Side-chain swaps in a nanobody against a HEAT repeat protein

The target, a HEAT repeat domain-containing protein from an unclassified Gemmatimonadota bacterium (possibly just one domain of it): MRKGSVVSFGMLGGMVAGFVLWSRQQVADRQSLFSDSPVRRLAALSYLRSQADGQTVTLLRDYLAWEPKPELRRRARRLLRRVERSLA

The starting binder, a 115-residue nanobody: QVQLQESGGGLVQAGGSLRLSCAASGSTISLYNATWYRQAPGKQREWVATMSSSGNIYYASSVEGRFTLSRDNAKNTVYLQMNSLKPEDTAVYYCNLKDTYGDYWGQGTQVTVSS

Here is the predicted structure of the unmutated complex.
């Protein structure tokens, strides 16, 4: 749990600061697909499910050649198949 | 047996440049995904950049536009060109070669960026 608000603005100020920090965290997590942490890789795969585009196919194929964990490979293959169908 | 030798680290002023090298022996470097990670004191190791075995290159958002991966197959070496260096880039940088069967690491090279 990272640090709180830089400035306190009551409940509304706190919620806005929390949303901004949460949004920054979500962007950073999609860049973690090649992290050495399996938990971060899982989070990155989950994020890609909501953000798939044409470059996602190339990325997932490269990821599958790299990923040692069978559970993560299975999840990535399923996502790859879904993305491939949506672009067909 | 795959062995990795990193080099090119050092002390540099902010705004400066360094080129890190990761020379592989015991196997052909292009058969693997080549990745640079870095770890600053008191922080978790973070991903920096990956060149896939198919030749595609991916960067962390914190380094995109400033760092460039390249590979010289004749020298069996991957390079990380680091430009516009900032104090927050200070870390030990590790080279990693990985596929589904092998996972090989260098010993790391220190990069220190002074303001």
């Amino acid at each position: 749990m990272r640090k709180g608000s830089v400035v306190s603005f009551g409940m509304l100020g706190g919620m806005v600061a929390g949303f901004v920090l949460w949004s920054r965290q979500q962007v950073a997590d999609r860049q973690s697909l090649f992290s050495d942490s399996p938990v971060r890789r899982l989070a990155a795969l989950s994020y890609l499910r909501s953000q798939a585009d044409g470059q996602t196919v190339t990325l997932l194929r490269d990821y599958l050649a790299w990923e040692p964990k069978p559970e993560l490979r299975r999840r990535a293959r399923r996502l790859l198949r879904r993305v491939e169908r949506s672009l067909a | 047996q795959v062995q990795l030798q990193e080099s090119g680290g050092g002390l540099v002023q902010a705004g400066g440049s360094l080129r890190l090298s990761c020379a592989a022996s015991g196997s052909t470097i292009s058969l693997y995904n080549a990745t640079w990670y870095r770890q600053a004191p008191g922080k978790q190791r973070e991903w920096v950049a990956t060149m896939s075995s198919s030749g595609n290159i991916y960067y962390a958002s914190s380094v995109e536009g400033r760092f460039t991966l390249s590979r010289d197959n004749a020298k069996n070496t991957v390079y990380l060109q680091m430009n516009s260096l900032k104090p927050e880039d200070t870390a030990v940088y590790y080279c990693n070669l990985k596929d589904t069967y092998g996972d090989y690491w260098g010993q790391g090279t220190q990069v220190t960026v002074s303001s």

Residues are numbered sequentially along each chain, not by an antibody scheme. Nothing here has been made or tested, so all structures and binding effects are predictions.

The site includes a target loop carrying F34, S35 and D36, the helical residues Q31, R40, L59, D62, A65 and W66, and P68 in another loop. The nanobody's framework meets the F34 loop through Y37, R45 and W47. In CDR2, its S52, S54, N56 and Y58 all hydrogen-bond to the target's D62, while its N33 in CDR1 and K98 in CDR3 rest against the target's W66. Every swap is in the nanobody, and each variant is built on and compared with the current lead, initially the starting design.

1. With N33→R and T50→V, predicted binding deteriorates sharply. In the lead, N33 lies against the target's W66, and T50 in CDR2 against its F34. Arginine brings length and charge, while valine keeps threonine's shape without the hydroxyl. The variant has no reliable pose, so the damage cannot be traced to either site.

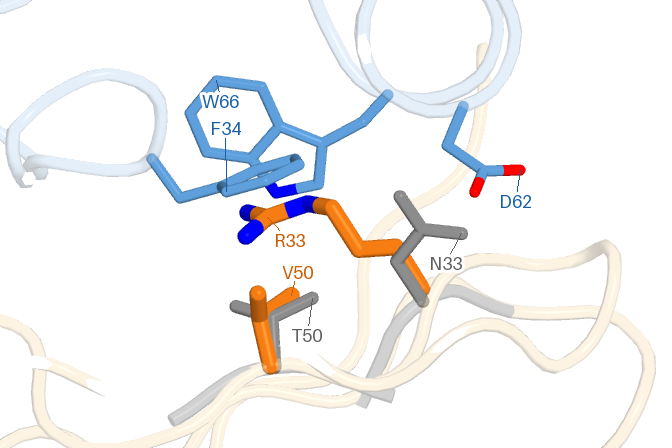
N33→R and T50→V laid onto the earlier pose near the target's F34, D62 and W66, with old side chains gray, new ones orange and target residues blue. Throughout, dashed lines are the polar contacts of just the one model drawn; the description keeps to bonds found in a majority of the models.

2. For S54→V with Y58→F, the computed result is a large loss relative to the current lead. Each swap removes a hydroxyl that bonds to the target's D62, although phenylalanine keeps the ring that touches its F34 and L59. No dependable complex emerges. A carboxylate at an interface needs polar partners, which may be the trouble.

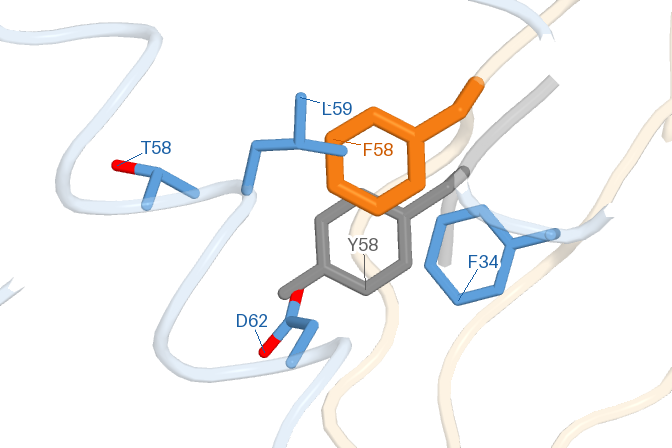
Y58→F with the target's F34, T58, L59 and D62.

3. N56→I plus Y58→N gets a predicted call of much worse. Isoleucine cannot replace N56's hydrogen bond to the target's D62, and asparagine is far too short to fill the space of the Y58 ring against the target's F34 and L59. Either could matter, but the new placement is too uncertain to inspect.

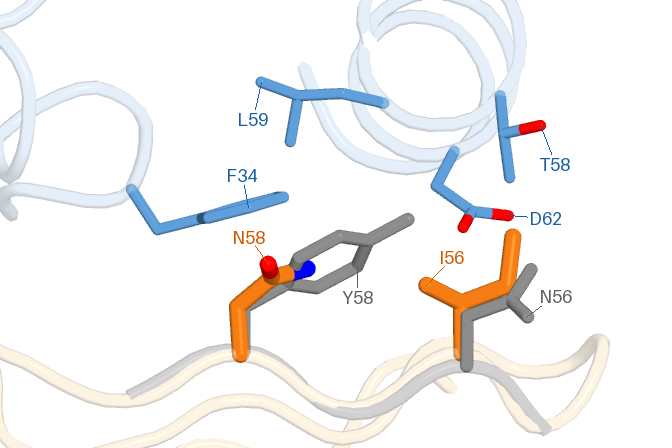
Y58→N and N56→I laid onto the earlier pose beside the target's F34, T58, L59 and D62.

4. The S52→E, S54→N variant is expected to be a far worse binder than the current lead. Both serines bond to the target's D62. Glutamate would put a second negative charge beside that aspartate, and both replacements need more room. Repulsion and crowding are plausible, though there is no trustworthy pose to check.

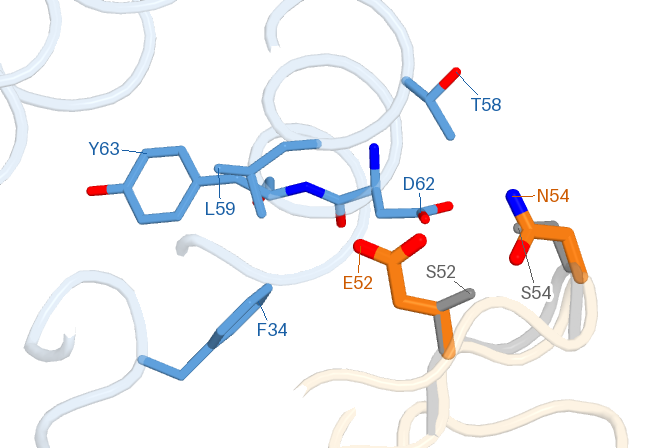
S52→E and S54→N laid onto the earlier pose near the target's F34, L59, D62 and Y63.

5. After S30→Y in CDR1 and D103→Q in CDR3, modelled binding improves. Neither position holds a steady contact with the target before or after, so the contacts do not explain the gain. One swap adds a ring and the other removes a negative charge. Both carry forward in the new lead.

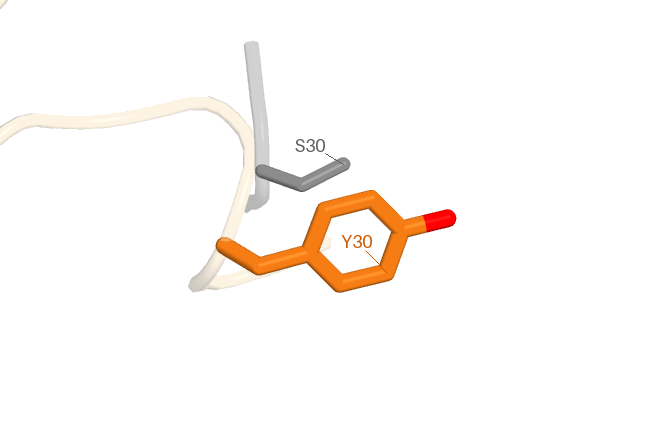
S30→Y, with no target residue close enough to draw.

6. Pairing N56→L with T100→E gives a large predicted loss. Leucine cannot make N56's hydrogen bond to the target's D62. In CDR3, T100 sits against the target's A65, a methyl group with nothing to offer a glutamate's charge. The model cannot place this variant with confidence, leaving both swaps under suspicion.

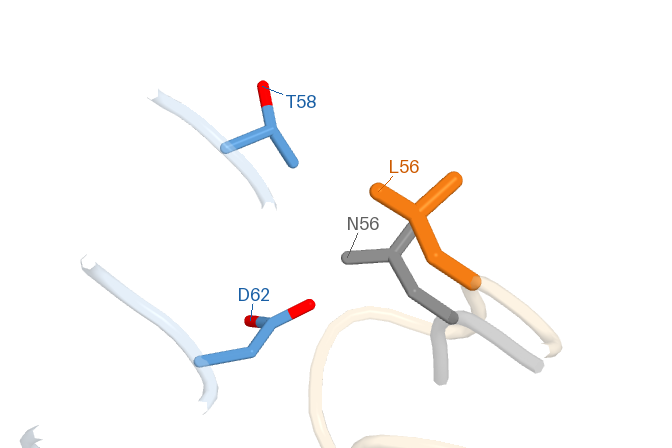
N56→L beside the target's T58 and D62.

7. On T35→I with S52→T, the computed verdict is much worse. T35 in CDR1 only grazes the target's W66, while S52 both touches and hydrogen-bonds to its D62. Threonine keeps a hydroxyl, but both swaps add bulk. There may be little spare room here, though no convincing pose is available to show it.

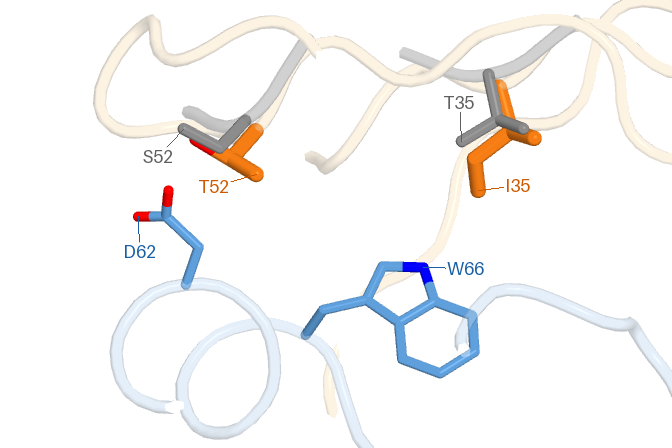
S52→T and T35→I with the target's D62 and W66.

8. The variant with S53→R and T100→G is predicted to bind better than the current lead. S53 in CDR2 has no steady target contact, whereas arginine just reaches the target's A65. Glycine gives up T100's contact with that same alanine, so that contact appears dispensable. These small shifts do not clearly account for the gain. Both swaps join the lead.

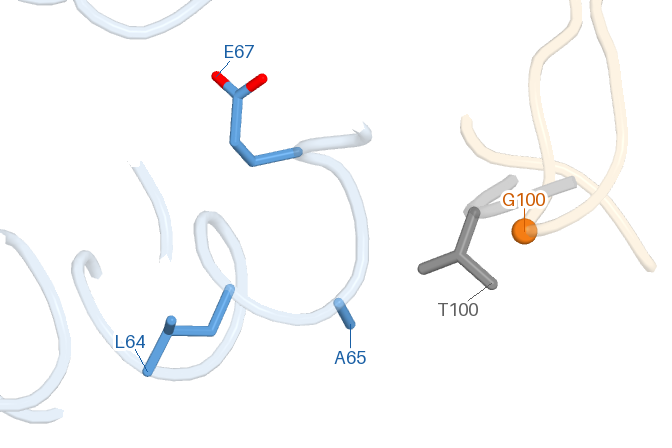
T100→G near the target's L64, A65 and E67.

9. With N33→L and S54→A, expected binding declines. Leucine keeps the contact with the target's W66 and extends to its A65, a reasonable match for a nonpolar side chain. Alanine drops S54's hydrogen bond to the target's D62 and makes no steady contact instead. The added packing is not enough to carry the pair, and neither swap can be judged alone.

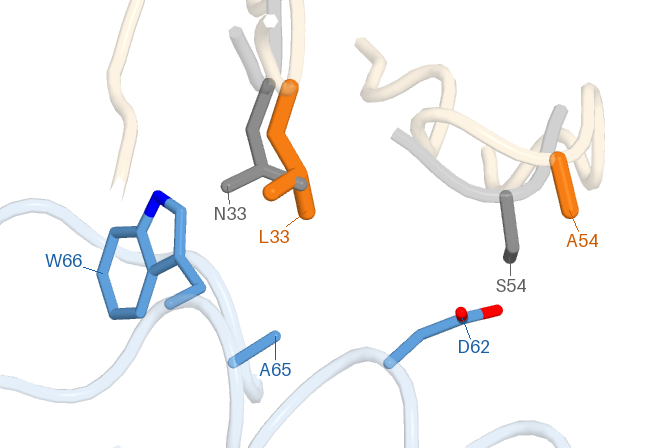
N33→L and S54→A with the target's D62, A65 and W66.

10. For N56→I with Y59→V, the prediction is a heavy loss against the current lead. Y59 in CDR2 only brushes the target's Q31, while N56 bonds to its D62. As in variants 3 and 6, an aliphatic residue at 56 comes with an unresolved pose. That suggests the amide matters, although a second swap accompanies it each time.

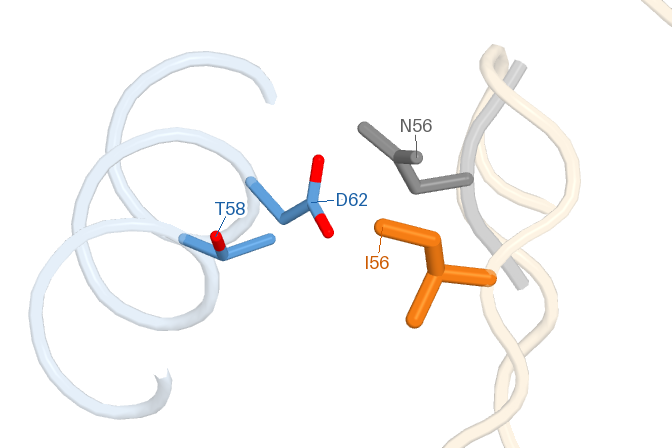
N56→I beside the target's T58 and D62.

11. R53→P plus Y101→T comes out worse in the model. Proline loses R53's light touch on the target's A65, and the neighboring S54 loses its bond to the target's D62, perhaps because proline constrains the loop. Position 101 in CDR3 has no steady contact either way. New hydrogen bonds from S61 to the target's Q31 and from K98 to its W66 backbone do not rescue the variant.

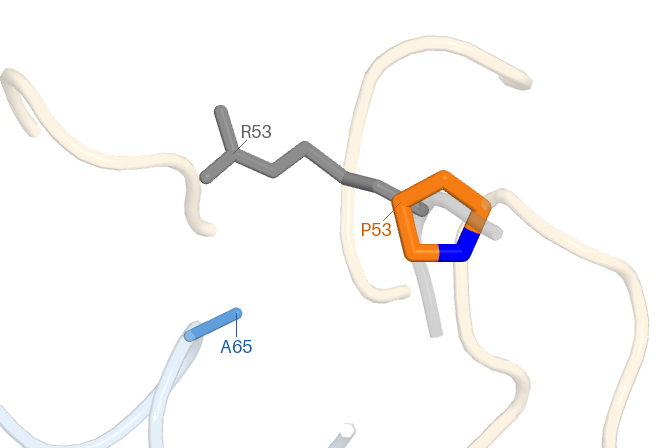
R53→P near the target's A65.

12. The R53→Y, S54→T variant is a worse predicted binder than the current lead. Tyrosine sits more fully on the target's A65 than arginine does, and threonine preserves the hydrogen bond to its D62. The nanobody's S61 and K98 also gain bonds to the target's Q31 and W66. The contacts look richer and leave the loss unexplained.

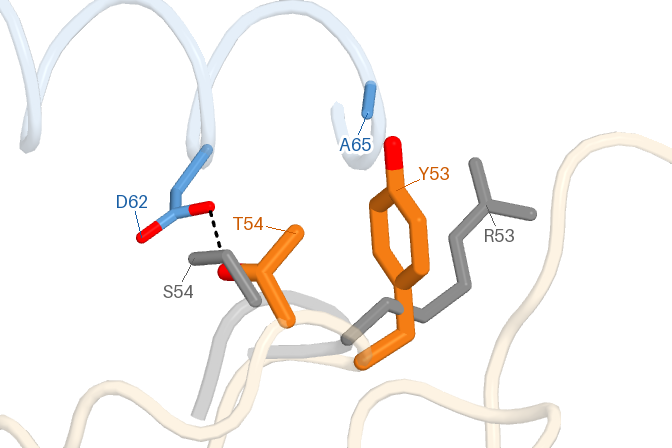
S54→T and R53→Y with the target's D62 and A65.

13. After S54→R and Y58→F, computed binding weakens. R54 forms a salt bridge with the target's D62. F58 still lies on the target's F34, L59 and D62 and adds its T58, but cannot make the tyrosine's hydrogen bond. N56 also touches that threonine, and K98 bonds to the target's W66 backbone. Taken with variant 2, this hints that the Y58 hydroxyl is hard to replace, even with a positive charge nearby.

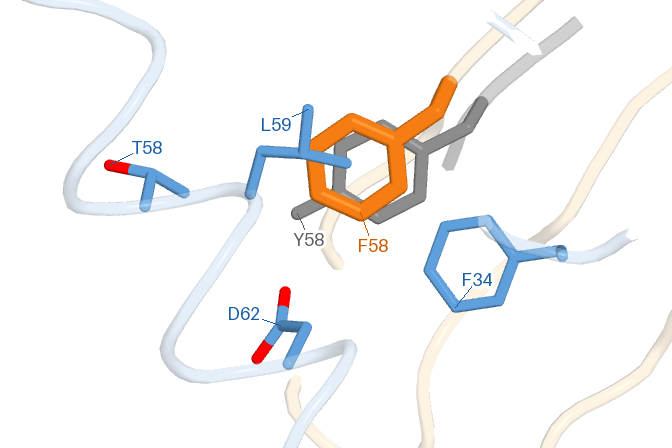
Y58→F with the target's F34, T58, L59 and D62.

14. Combining N33→D with T50→V yields a predicted loss. D33 stays against the target's W66 and bonds to its backbone, and V50 still meets its F34. The nanobody's T35 and R53 gain bonds to the target's W66 and A65. However, framework Y37 loses both its bond to the target's F34 backbone and its contact with S35, so the gains on one side may come at the other's expense.

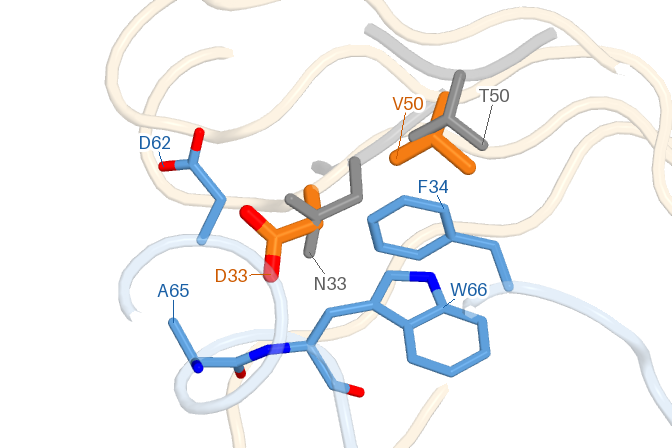
N33→D and T50→V with the target's F34, D62, A65 and W66.

15. For Y59→R with K98→E, the modelled call is much worse. Y59 has only marginal contact with the target's Q31, but K98 lies along its W66 and P68. Glutamate shortens that side chain and reverses its charge near the target's E67. This is a plausible cause, but the binder's position becomes too uncertain to confirm it.

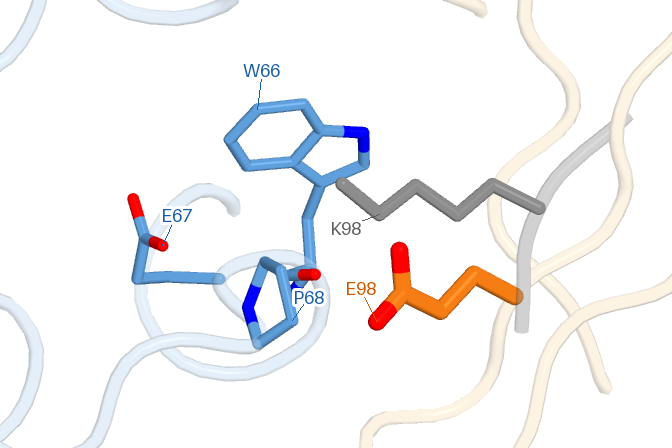
K98→E with the target's W66, E67 and P68.

16. The T50→A, Y59→L variant is expected to bind far worse than the current lead. A50 still touches the target's F34, L59 still skims its Q31, and the nanobody's N33 and T35 gain hydrogen bonds to the target's A65 and W66. The contacts do not explain such a drop. Smaller side chains might leave gaps or support CDR2 less well.

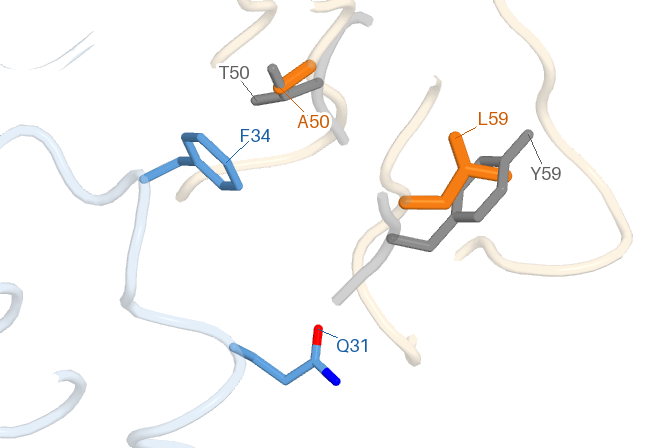
T50→A and Y59→L with the target's Q31 and F34.

17. With N33→F and K98→R, predicted binding improves. Where asparagine meets only the target's W66, phenylalanine spreads across its D62, A65 and W66. Arginine keeps lysine's charge and its contacts with the target's W66 and P68. Broad, flat groups plausibly suit this tryptophan surface, though the credit belongs to the pair. The gain comes even though S54 loses its bond to the target's D62, and both swaps enter the lead.

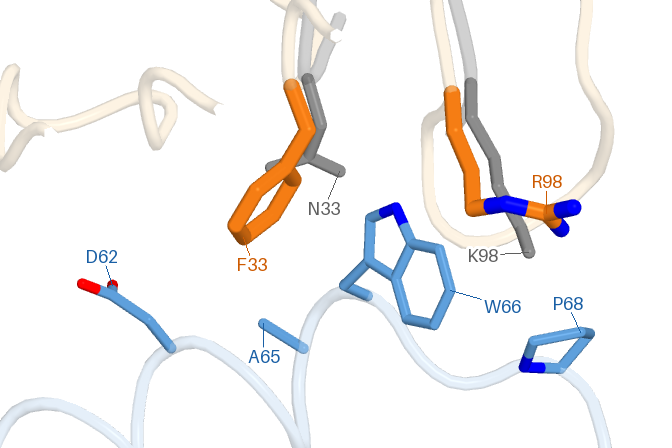
N33→F and K98→R with the target's D62, A65, W66 and P68.

18. For F33→R with R98→K, the computed outcome is a large loss. R33 touches the target's A65 and W66 but gives up the ring's contact with D62. K98 keeps the packing on the target's W66 and P68. Both residues bond to the target's backbone, and S54 regains its bond to D62, yet these polar gains apparently cannot replace what the F33 and R98 pair provides.

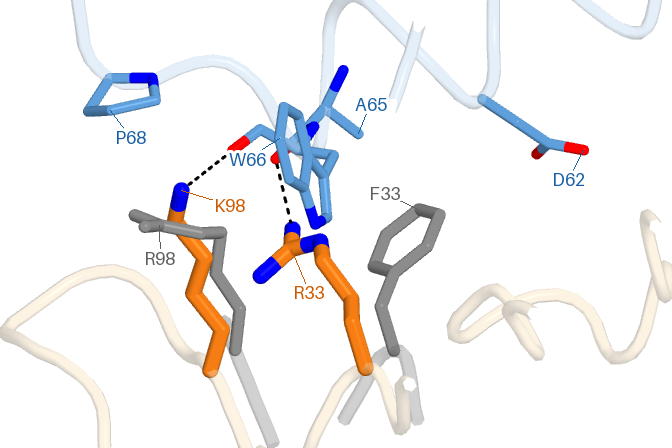
F33→R and R98→K with the target's D62, A65, W66 and P68.

19. F33→S plus T50→V is called much worse by the prediction. Serine leaves the target's D62 and A65 and scarcely reaches its W66, while V50 keeps the contact with its F34. The nanobody's R53 settles onto the target's A65, and S54 bonds to D62 again. Losing the ring is a likely cause, but valine at 50 appears only in losing variants and may contribute.

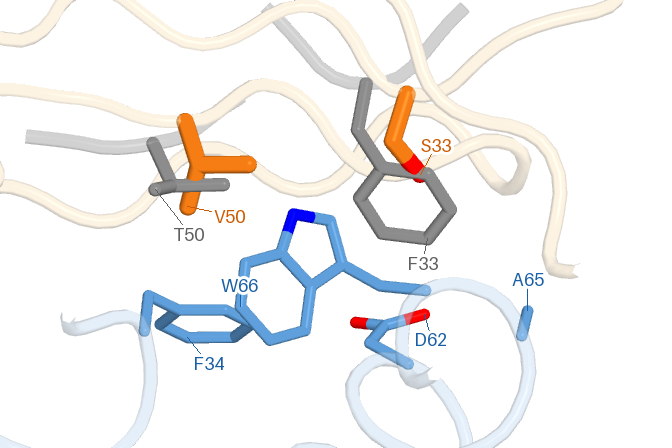
F33→S and T50→V with the target's F34, D62, A65 and W66.

The best design overall is variant 17, which carries S30→Y, N33→F, S53→R, K98→R, T100→G and D103→Q. It is predicted to bind far better than the start, and its interface is modelled with confidence.

Its sequence: QVQLQESGGGLVQAGGSLRLSCAASGSTIYLYFATWYRQAPGKQREWVATMSRSGNIYYASSVEGRFTLSRDNAKNTVYLQMNSLKPEDTAVYYCNLRDGYGQYWGQGTQVTVSS

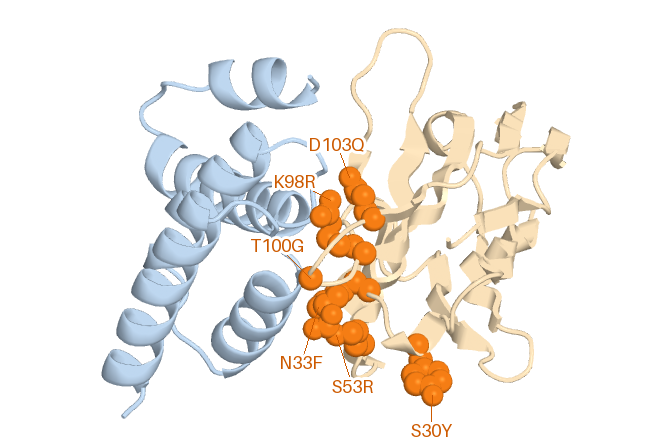
The final complex, with the target pale blue, the binder pale orange and the side chains that differ from the start as orange spheres.

So what does this target want? Around its D62, the predictions favor hydrogen-bond donors: a small serine at nanobody position 52, asparagine at 56 and tyrosine at 58, whose ring also covers the target's F34 and L59. Serine is retained at 54, although its own bond appears expendable. On the target's A65, W66 and P68 surface, they favor an aromatic ring at 33 together with arginine at 98.

The target's F34 loop is held by the nanobody's T50 and by framework residues that are never varied here. Y37 bonds to the loop's backbone, W47 packs against the target's F34 and Q31, and R45 forms a salt bridge with its D36. Nearby, the nanobody's Q44 and S61 hydrogen-bond to the target's R40 and Q31.

The predictions disfavor variants with aliphatic residues at 56, larger residues at 52, no hydroxyl at 58, a small or charged residue at 33, glutamate at 98, or replacements for T50 and Y59. All the swaps come in pairs, so these are tendencies rather than proven single-residue effects. Extra hydrogen bonds alone are a poor guide, since several variants gain them and are still predicted to bind worse.